# Side-chain chemistry at a nanobody interface with an M67 family metallopeptidase

A surface that mixes aromatic rings, aliphatic side chains and charges of both signs poses a difficult chemical problem: a binder must cover the nonpolar groups without stripping water from polar ones that it cannot pair. The target here, an M67 family metallopeptidase from unclassified Euryarchaeota (possibly one domain of the protein), presents such a surface to a 120-residue nanobody. All structures and changes in binding are computational predictions rather than measurements.

Target sequence: MKEEPERDREASRPGDATSVQITKSVVEAIKRHGRETYPDEGCGFLLGPDATPRRIDEFRAARNIEAEDRDMRYRVDPAETLGLTKELSGSGREILGFYHSHPDHPARPSVTDLDRGFTWYTYVIVAVEKGRPVDLRAWSLDDRDGRRTFREVEIELV

Starting nanobody: QVQLQESGGGLVQAGGSLRLSCAASGSGVILLAMGWYRQAPGKQRELLASIILLNRIYYADSVKDRFTISRDNAKNTVYLQINSLKPEDTAVYYCNSADNLGGGGSDDYWGQGTQVTVSS

In silico complex, binder last:
């Protein structure tokens, strides 16, 4: 029996993957950024080719422009996101996901993260306890079954 | 602040088509995602389609064969072409937009809605 319908939707629903490849240099850069921005939430972009399996091989820090409660909230200037998208146009590379840090909280998505995520992206969260990165996890939004949940994705360090 | 204005709804016979438009206005705001929802009487609001960043398109399975979303970046306008309409497509259609993709602090903007009524 064939499974033809899944092939096209896989291009539009990468959340079916159980793992994501992330280079060691990106993991180290994310941890460094989370440490440097403590006690504010740090944030940034995760880049790589649009390919399967998904491989994140570049990190770009973003500014947290949130005016209040920066240790529990972040906001990326949409001009920064759009500018990066234009920079990558035609290059074969894309924004594959986003990073943010949780100062003194677990590396798990909040209810707010769930309400504001999109299914195509990989979300990496680093827990920074007392200025030290102690946990780093990857998540994907799953909206099948009519419910939105974050599902943890295994990081394959490459 | 961003204001979203939907248009293009109306009464149409089954099998017909409509093109819905949503124009965004408001100085200095960059909208990273724009999309369409609908809500029929007595039902929960349903995401139909969205365009994320410049070109990533997402459709709900229920509509992907009949609906087409497109965007005019110069006019900050998103469109929904709705074809082969059925009475069960009767609903208020809402435009939505967002200025953030990564979670955290973000603003969702909603239009007032435009009624689509499909007669048998």
């Amino acid at each position: 029996m064939k499974e033809e319908p899944e092939r096209d939707r896989e291009a539009s629903r990468p959340g079916d993957a159980t793992s994501v490849q992330i280079t060691k240099s990106v993991v180290e850069a994310i941890k460094r950024h989370g440490r440097e921005t403590y006690p504010d939430e740090g944030c940034g972009f995760l880049l790589g080719p649009d390919a399967t399996p998904r491989r994140i091989d570049e990190f770009r820090a973003a500014r947290n422009i949130e005016a209040e409660d920066r240790d529990m909230r972040y906001r990326v200037d949409p001009a920064e996101t759009l500018g990066l998208t234009k920079e990558l146009s035609g290059s074969g590379r894309e924004i594959l996901g986003f990073y943010h840090s949780h100062p003194d909280h677990p590396a798990r998505p909040s209810v707010t993260d769930l309400d504001r995520g999109f299914t195509w992206y990989t979300y990496v969260i680093v827990a920074v306890e007392k200025g030290r990165p102690v946990d780093l996890r990857a998540w994907s939004l799953d909206d099948r079954d009519g419910r939105r949940t974050f599902r943890e994705v295994e990081i394959e360090l490459v | 602040q961003v204001q979203l204005q939907e248009s293009g709804g109306g009464l149409v016979q089954a099998g017909g088509s409509l093109r819905l438009s949503c124009a965004a206005s408001g100085s200095g705001v960059i909208l990273l995602a724009m999309g369409w929802y609908r809500q029929a009487p007595g039902k929960q609001r349903e995401l139909l389609a969205s365009i994320i960043l410049l070109n990533r398109i997402y459709y709900a399975d229920s509509v992907k064969d009949r609906f087409t979303i497109s965007r005019d970046n110069a006019k900050n306008t998103v469109y929904l072409q709705i074809n082969s309409l059925k009475p069960e497509d009767t609903a208020v259609y809402y435009c939505n937009s967002a200025d953030n993709l990564g979670g955290g602090g973000s603003d969702d903007y909603w239009g007032q809605g435009t009624q689509v009524t499909v007669s048998s």

Residues are numbered sequentially along each chain, not by an antibody scheme. Substitutions are always in the binder, and each variant is compared with the parent sequence, the best design up to that point.

## 1. p.Gly103Asp and p.Asp107Ser

In the binder's CDR3, Gly103 grazes target Tyr74, Asp113 and Arg116, while Asp107 forms a salt bridge with target Arg75. Replacing both leaves the modelled interface essentially unchanged, and the parent sequence stands. Asp103 packs on target Tyr74 and hydrogen-bonds to it through its backbone, perhaps offsetting the lost salt bridge.

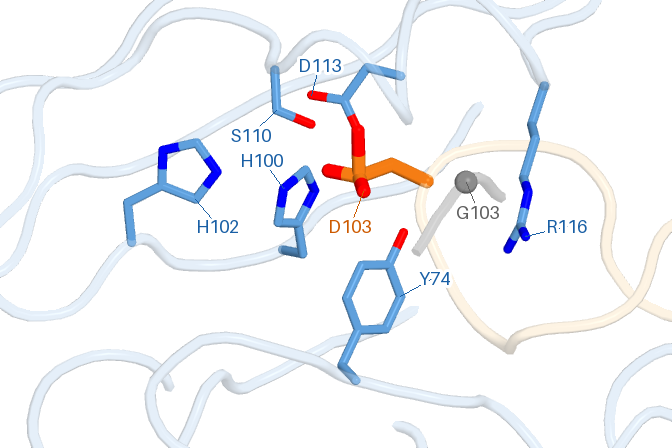
Close-up of p.Gly103Asp near target Tyr74, Asp113 and Arg116, with the old side chain gray, the new one orange and target residues blue. Here and below, any dashes link polar atoms that lie close in one sampled model; some don't hold up in repeat predictions, and the text doesn't count them.

## 2. p.Gly102Val

Binder Gly102, in CDR3, makes a backbone hydrogen bond to target Tyr74. With valine here the modelled interface improves, and the variant becomes the parent sequence. Val102 packs against target Tyr74 and Phe98, and binder Asn100 gains a hydrogen bond to the backbone of target Val76. Nonpolar contact with the rings probably outweighs the hydrogen bonds lost along the loop.

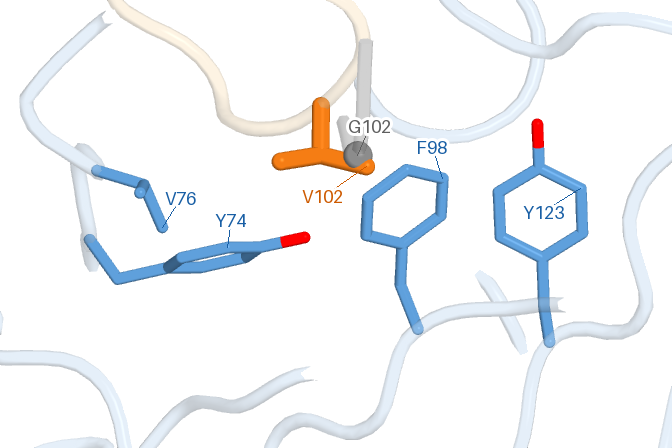
Position 102 in p.Gly102Val, beside target Tyr74, Val76 and Phe98.

## 3. p.Ile52Val and p.Ser106Thr

Binder Ile52 (CDR2) rests on target Phe118 and Tyr121, and Ser106 (CDR3) on target Arg116. The modelled interface holds level, so neither substitution is kept. Both are conservative: Val52 reaches the same rings, and Thr106 stays on the arginine, adding a backbone hydrogen bond.

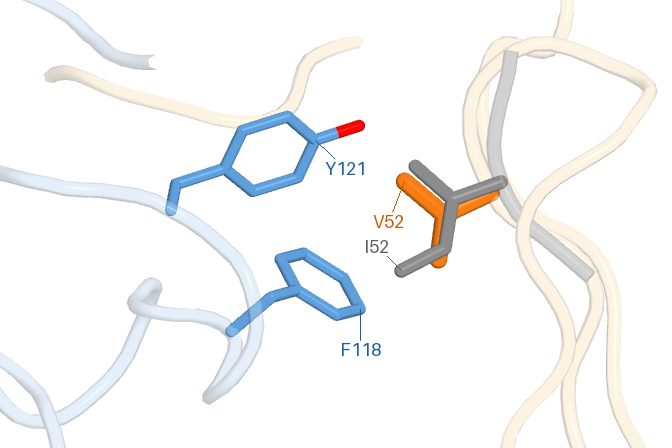
The p.Ile52Val substitution with target Phe118 and Tyr121.

## 4. p.Val102Ala

This variant shortens binder Val102, which packs on target Tyr74 and Phe98. There is no appreciable change in the modelled interface, and valine stays. Ala102 still touches target Phe98, while backbone hydrogen bonds return from binder 102 to target Tyr74 and from binder Leu101 to target Tyr123. A methyl group appears sufficient here.

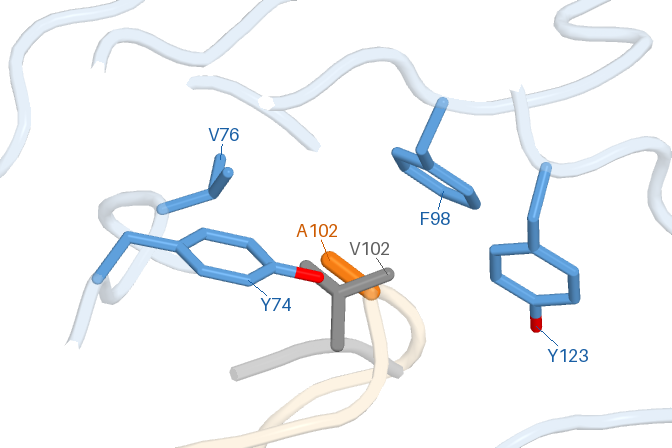
Target Tyr74, Phe98 and Tyr123 around p.Val102Ala.

## 5. p.Tyr59Asn and p.Gly104Gln

Binder Tyr59 (CDR2) has no stable contact, and Gly104 (CDR3) only brushes target Tyr74 and Thr112. The modelled interface neither improves nor deteriorates, and the pair is dropped. Gln104 packs on target Arg73, Tyr74 and Thr112 and hydrogen-bonds with Arg73 and Tyr74, while Asn59 skims target Arg13. The added polar contacts may merely repay the cost of displacing water.

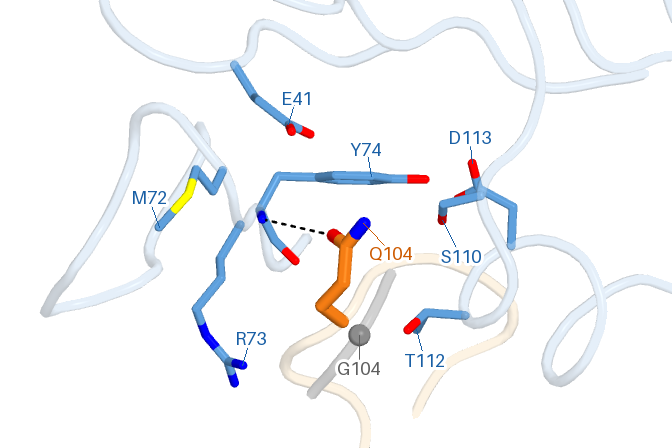
Close-up of p.Gly104Gln among target Arg73, Tyr74 and Thr112.

## 6. p.Ile52Phe

A ring replaces binder Ile52, which lies against target Phe118 and Tyr121. The modelled interface is much as before, and isoleucine remains. Phe52 additionally reaches target Trp120, but binder Ala33 loses contact with target Phe118. The position seems to accept nonpolar side chains of several sizes.

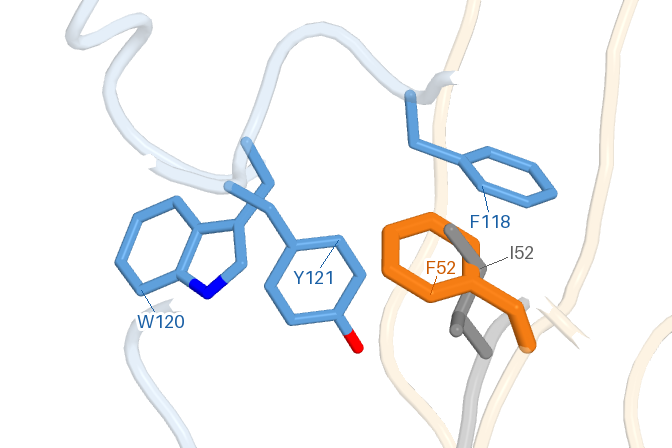
Target Phe118, Trp120 and Tyr121 beside p.Ile52Phe.

## 7. p.Tyr58Phe

Binder Tyr58, in CDR2, makes only glancing contact with target Ala11, Thr119 and Asp143. Removing its hydroxyl has little effect on the modelled interface, so the parent sequence is retained. Phe58 settles on target Trp120, evidently without net benefit.

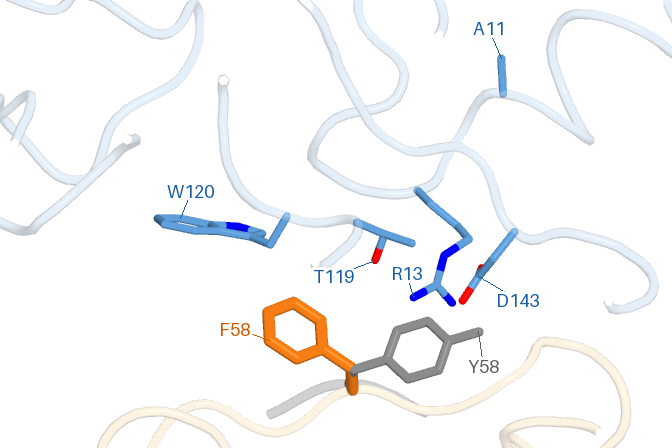
The p.Tyr58Phe substitution near target Thr119, Trp120 and Asp143.

## 8. p.Tyr58Glu and p.Gly103Leu

The lightly engaged binder Tyr58 changes together with Gly103, whose backbone hydrogen-bonds to target Tyr74. The modelled interface improves, and both substitutions are carried forward.

Leu103 keeps that bond and packs among target His100, Asp113, Arg116, Tyr123 and Phe150, whereas Glu58 only grazes target Thr119 and Trp120. The pose shifts, bringing binder Leu53 and Leu54 onto target Thr85. Leucine filling space that glycine left empty is a plausible explanation, although neither substitution is tested alone.

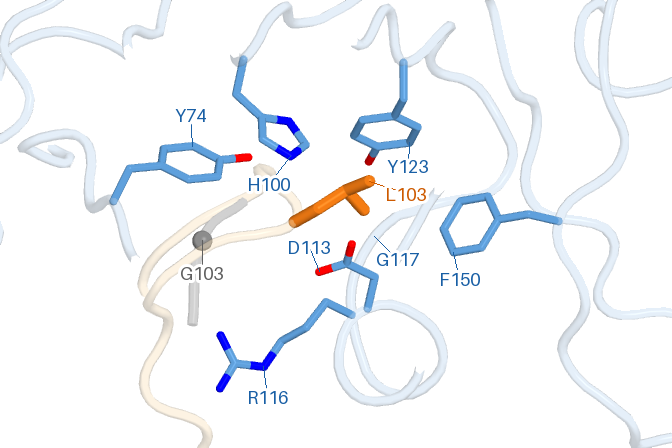
Position 103 in p.Gly103Leu, surrounded by target His100, Asp113, Arg116, Tyr123 and Phe150.

## 9. p.Asn55Asp and p.Val102Ala

Binder Asn55 (CDR2) has no steady partner, while Val102 now touches target Tyr74, Val76 and Phe98. Here the modelled interface deteriorates, and the variant is discarded. Asp55 lies against target Glu3, Ala102 no longer reaches target Val76, and binder Leu53 and Leu54 lose their respective contacts with target Thr85 and Leu82. Because alanine was tolerated earlier, the new charge in CDR2 is the likelier cause, though the background has also changed.

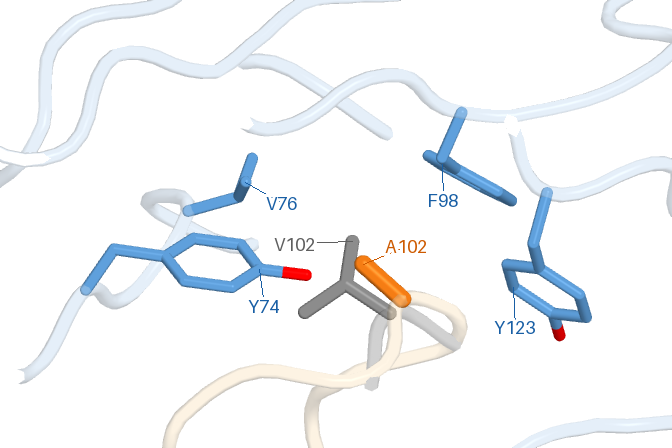
Close-up of p.Val102Ala with target Tyr74, Val76 and Phe98.

## 10. p.Ala33Met, p.Glu58Asp, p.Val102Pro and p.Leu103Gly

Binder Ala33 (CDR1) packs on target Phe118, and Glu58 sits at the margin. Binder Val102 covers target Tyr74, Val76 and Phe98, and Leu103 occupies the space by target His100 and Phe150. The modelled interface deteriorates sharply, leaving the parent sequence in place.

Met33 stays on target Phe118 and Asp58 forms a salt bridge with target Arg13, but Pro102 retains only target Phe98 and Gly103 loses the leucine's packing. Binder Leu101 also parts from target Tyr121 and Tyr123. A loosened CDR3 probably contributes, but the substitutions cannot be separated.

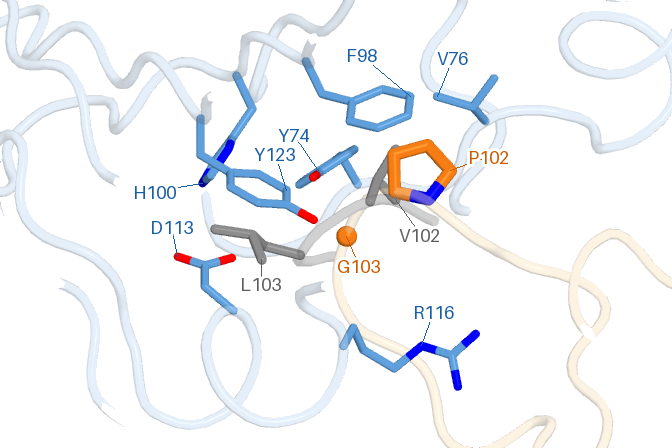
The p.Leu103Gly and p.Val102Pro substitutions near target Tyr74, Phe98, His100 and Tyr123.

## 11. p.Leu53Arg

Binder Leu53, in CDR2, packs on the helical target residue Thr85. Arginine causes the modelled interface to deteriorate and is not adopted. Arg53 barely reaches target Leu82, and new hydrogen bonds elsewhere do not compensate. The likely cost is exchanging nonpolar packing for a charge with no partner.

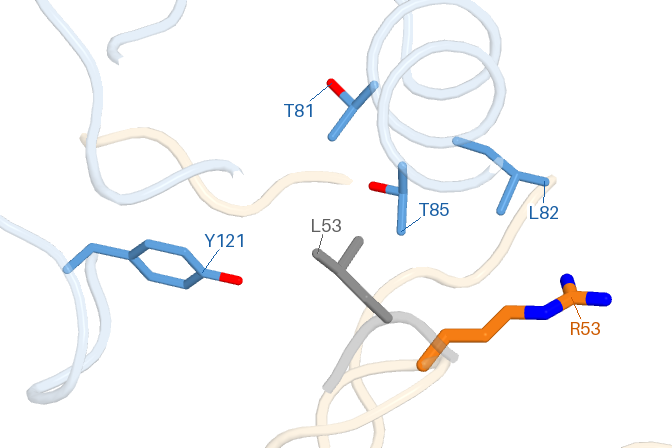
Target Thr81, Leu82 and Thr85 around p.Leu53Arg.

## 12. p.Leu32Phe

In CDR1, binder Leu32 meets target Pro78 and Thr81 on the same helix. A marked deterioration of the modelled interface follows, so leucine is kept. Phe32 retains these contacts and adds target Leu82, but binder Leu54 loses Leu82 and binder Gly104 loses its hydrogen bond to target Arg116. The rigid ring may crowd its neighbours, although the contacts alone hardly explain so large an effect.

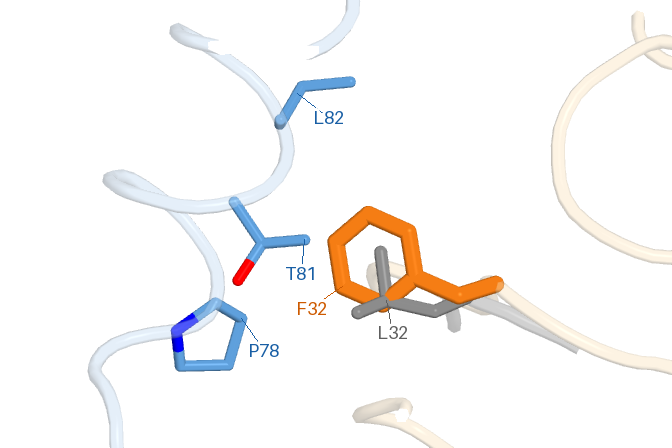
Close-up of p.Leu32Phe against target Pro78, Thr81 and Leu82.

## 13. p.Leu32Tyr, p.Leu53Arg, p.Asp99Leu and p.Leu103Pro

Binder Leu32 and Leu53 pack on the target helix, Asp99 (CDR3) pairs with target Arg75, and Leu103 sits by target His100 and Phe150. The modelled interface deteriorates severely, and the variant is rejected. No reliable binding orientation emerges, so new contacts cannot be assigned. Arginine at 53 and a ring at 32 were each unfavorable alone, and removing the acid and the packed leucine may compound the loss.

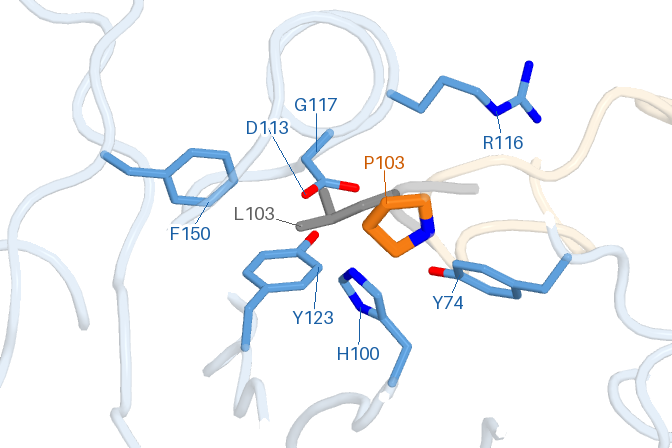
The p.Leu103Pro substitution, drawn with target Tyr74, His100, Arg116 and Phe150.

## 14. p.Ala98His, p.Val102Ala, p.Gly105Asp and p.Asp108Glu

All four lie in the binder's CDR3. Ala98 grazes target Phe118, Val102 packs on target Tyr74, Val76 and Phe98, Gly105 makes backbone hydrogen bonds with target Tyr74 and Arg75, and Asp108 has no stable contact. Together the substitutions improve the modelled interface, giving a new parent sequence.

Asp105 keeps the bond to target Tyr74 and forms salt bridges with target Arg73 and Arg116, which may outweigh its closeness to the like-charged target Glu66. His98 packs on target Phe118, Ala102 retains target Tyr74 and Phe98, and Glu108 remains unengaged. Charge pairing and added packing are both plausible contributors, but neither is isolated.

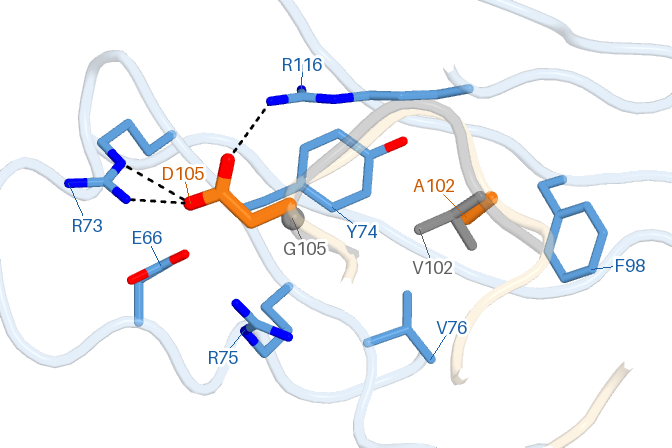
The p.Val102Ala and p.Gly105Asp substitutions with target Glu66, Arg73, Tyr74, Phe98 and Arg116.

## 15. p.Asn100Thr, p.Gly104Glu, p.Asp105Glu and p.Asp107Trp

Binder Asn100 hydrogen-bonds to the backbone of target Val76, and Gly104 to target Tyr74. Binder Asp105 pairs with target Arg73 and Arg116, and Asp107 with target Arg75. The modelled interface deteriorates greatly, and nothing is carried forward.

Thr100 loses its hydrogen bond, Glu105 keeps only target Arg116, and Trp107 finds no steady partner. Glu104 gains packing and a bond to the backbone of target Val76, apparently too little to replace the disrupted polar network.

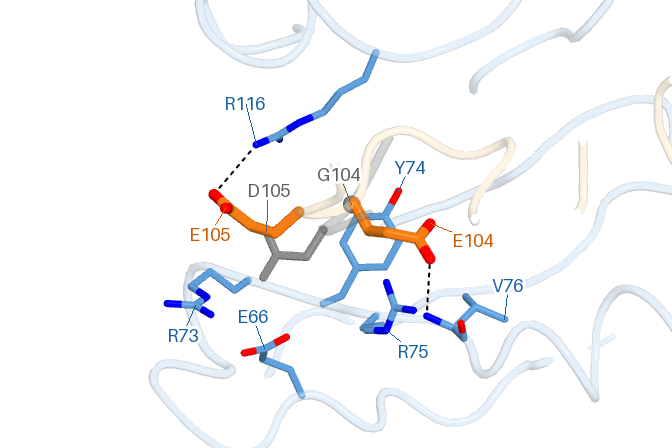
Target Arg73, Arg75, Val76 and Arg116 beside p.Asp105Glu and p.Gly104Glu.

## 16. p.Ile52Gln, p.Arg56Trp, p.Asn100Tyr and p.Leu101Tyr

Binder Ile52 and Leu101 share target Phe118 and Tyr121, with Leu101 also on target Phe98. Binder Arg56 (CDR2) pairs with target Glu94 and packs on Trp120, while Asn100 bonds to the target Val76 backbone. The result is a steep deterioration of the modelled interface, and the parent sequence stays.

The pose shifts: Gln52 keeps only target Phe118, Trp56 moves to target Arg9, and Tyr100 makes a backbone bond with target Gly117. Tyr101 preserves the leucine's contacts, but binder Asp99 separates from target Arg75. The lost salt bridges are reasonable suspects.

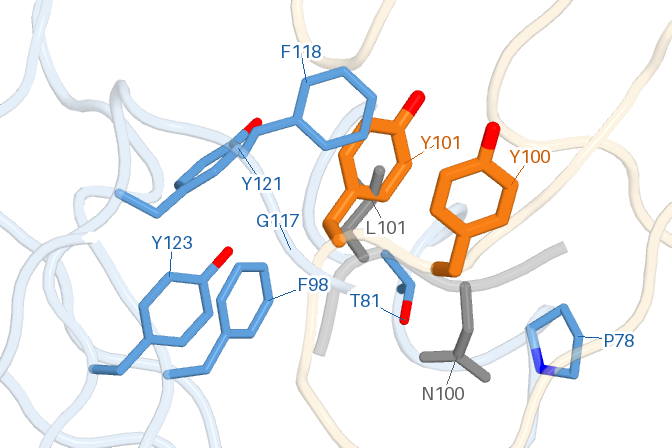
Close-up of p.Leu101Tyr and p.Asn100Tyr with target Phe98, Gly117, Phe118 and Tyr121.

## 17. p.Arg56Gly

This substitution removes the side chain of binder Arg56, which engages target Glu94 and Trp120. The modelled interface deteriorates substantially, so arginine is retained. Gly56 has no stable contact, and a new hydrogen bond from binder Glu58 to target Thr119 does not make up the difference. Arginine probably suits this spot by supplying both a complementary charge and a broad surface for the indole ring.

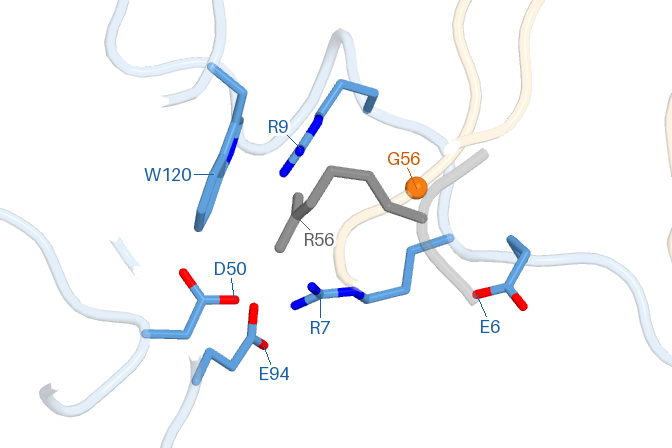
Position 56 in p.Arg56Gly, near target Asp50, Glu94 and Trp120.

## 18. p.Leu54Ile, p.Asn100Asp, p.Gly104Leu and p.Ser106Pro

Binder Leu54 (CDR2) packs on target Leu82 and Thr85. Binder Asn100 and Gly104 hydrogen-bond to target Val76 and Tyr74 respectively, and Ser106 skims target Arg75 and Arg116. Once combined, the substitutions make the modelled interface deteriorate heavily, and they are set aside.

In a shifted pose, Ile54 loses target Leu82, Asp100 keeps its bond, Leu104 trades its bond for packing on target Tyr74, and Pro106 rests on target Arg116. Binder Leu103 loses its backbone bond to that arginine. Replacing glycine and introducing proline may restrict the loop, though no single cause is established.

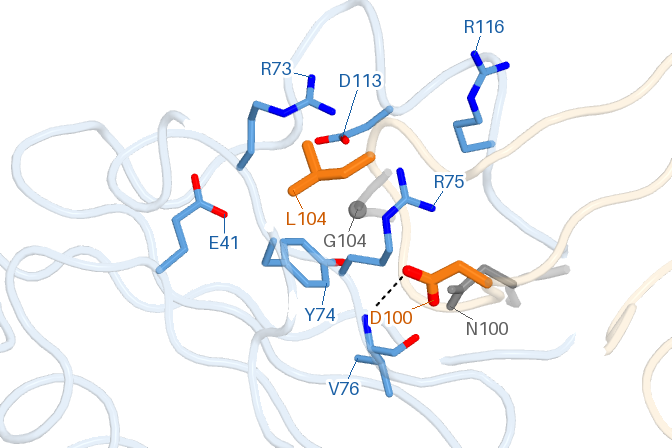
The p.Gly104Leu and p.Asn100Asp substitutions with target Tyr74, Val76 and Arg116.

## The resulting design and the preferences of the site

The best design is variant 14, which differs from the start by p.Tyr58Glu, p.Ala98His, p.Gly102Ala, p.Gly103Leu, p.Gly105Asp and p.Asp108Glu. Its modelled interface is greatly improved over the original and is predicted with confidence.

Final nanobody: QVQLQESGGGLVQAGGSLRLSCAASGSGVILLAMGWYRQAPGKQRELLASIILLNRIEYADSVKDRFTISRDNAKNTVYLQINSLKPEDTAVYYCNSHDNLALGDSDEYWGQGTQVTVSS

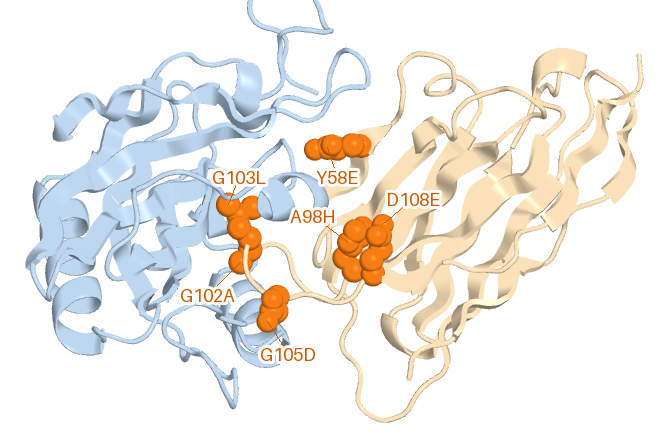
The final complex, with the target pale blue, the binder pale orange and side chains that differ from the start as orange spheres.

The predictions favor aliphatic binder residues at 30, 32, 53 and 54 against the target helix from Pro78 to Thr85. Over the target's aromatic surface, they favor nonpolar side chains at binder 52 and 101, alanine or valine at 102, and leucine at 103 beside target His100 and Phe150. Binder Ala33 and His98 complete the cover of target Phe118.

Charges are favored where they have partners: binder Arg56 with target Glu94, Asp99 and Asp107 with target Arg75, and Asp105 with target Arg73 and Arg116. Binder Asn100 and the CDR3 backbone secure the target loop around Tyr74 and Val76. The evidence for 103, 105 and the other CDR3 acids comes only from combined substitutions.

Single substitutions argue against a ring at binder 32, arginine at 53 and loss of the side chain at 56. Proline in CDR3 appears only in unfavorable combinations and warrants caution. Throughout, the predictions favor side chains that fit while preserving their neighbours' contacts, since added contacts alone often bring no gain.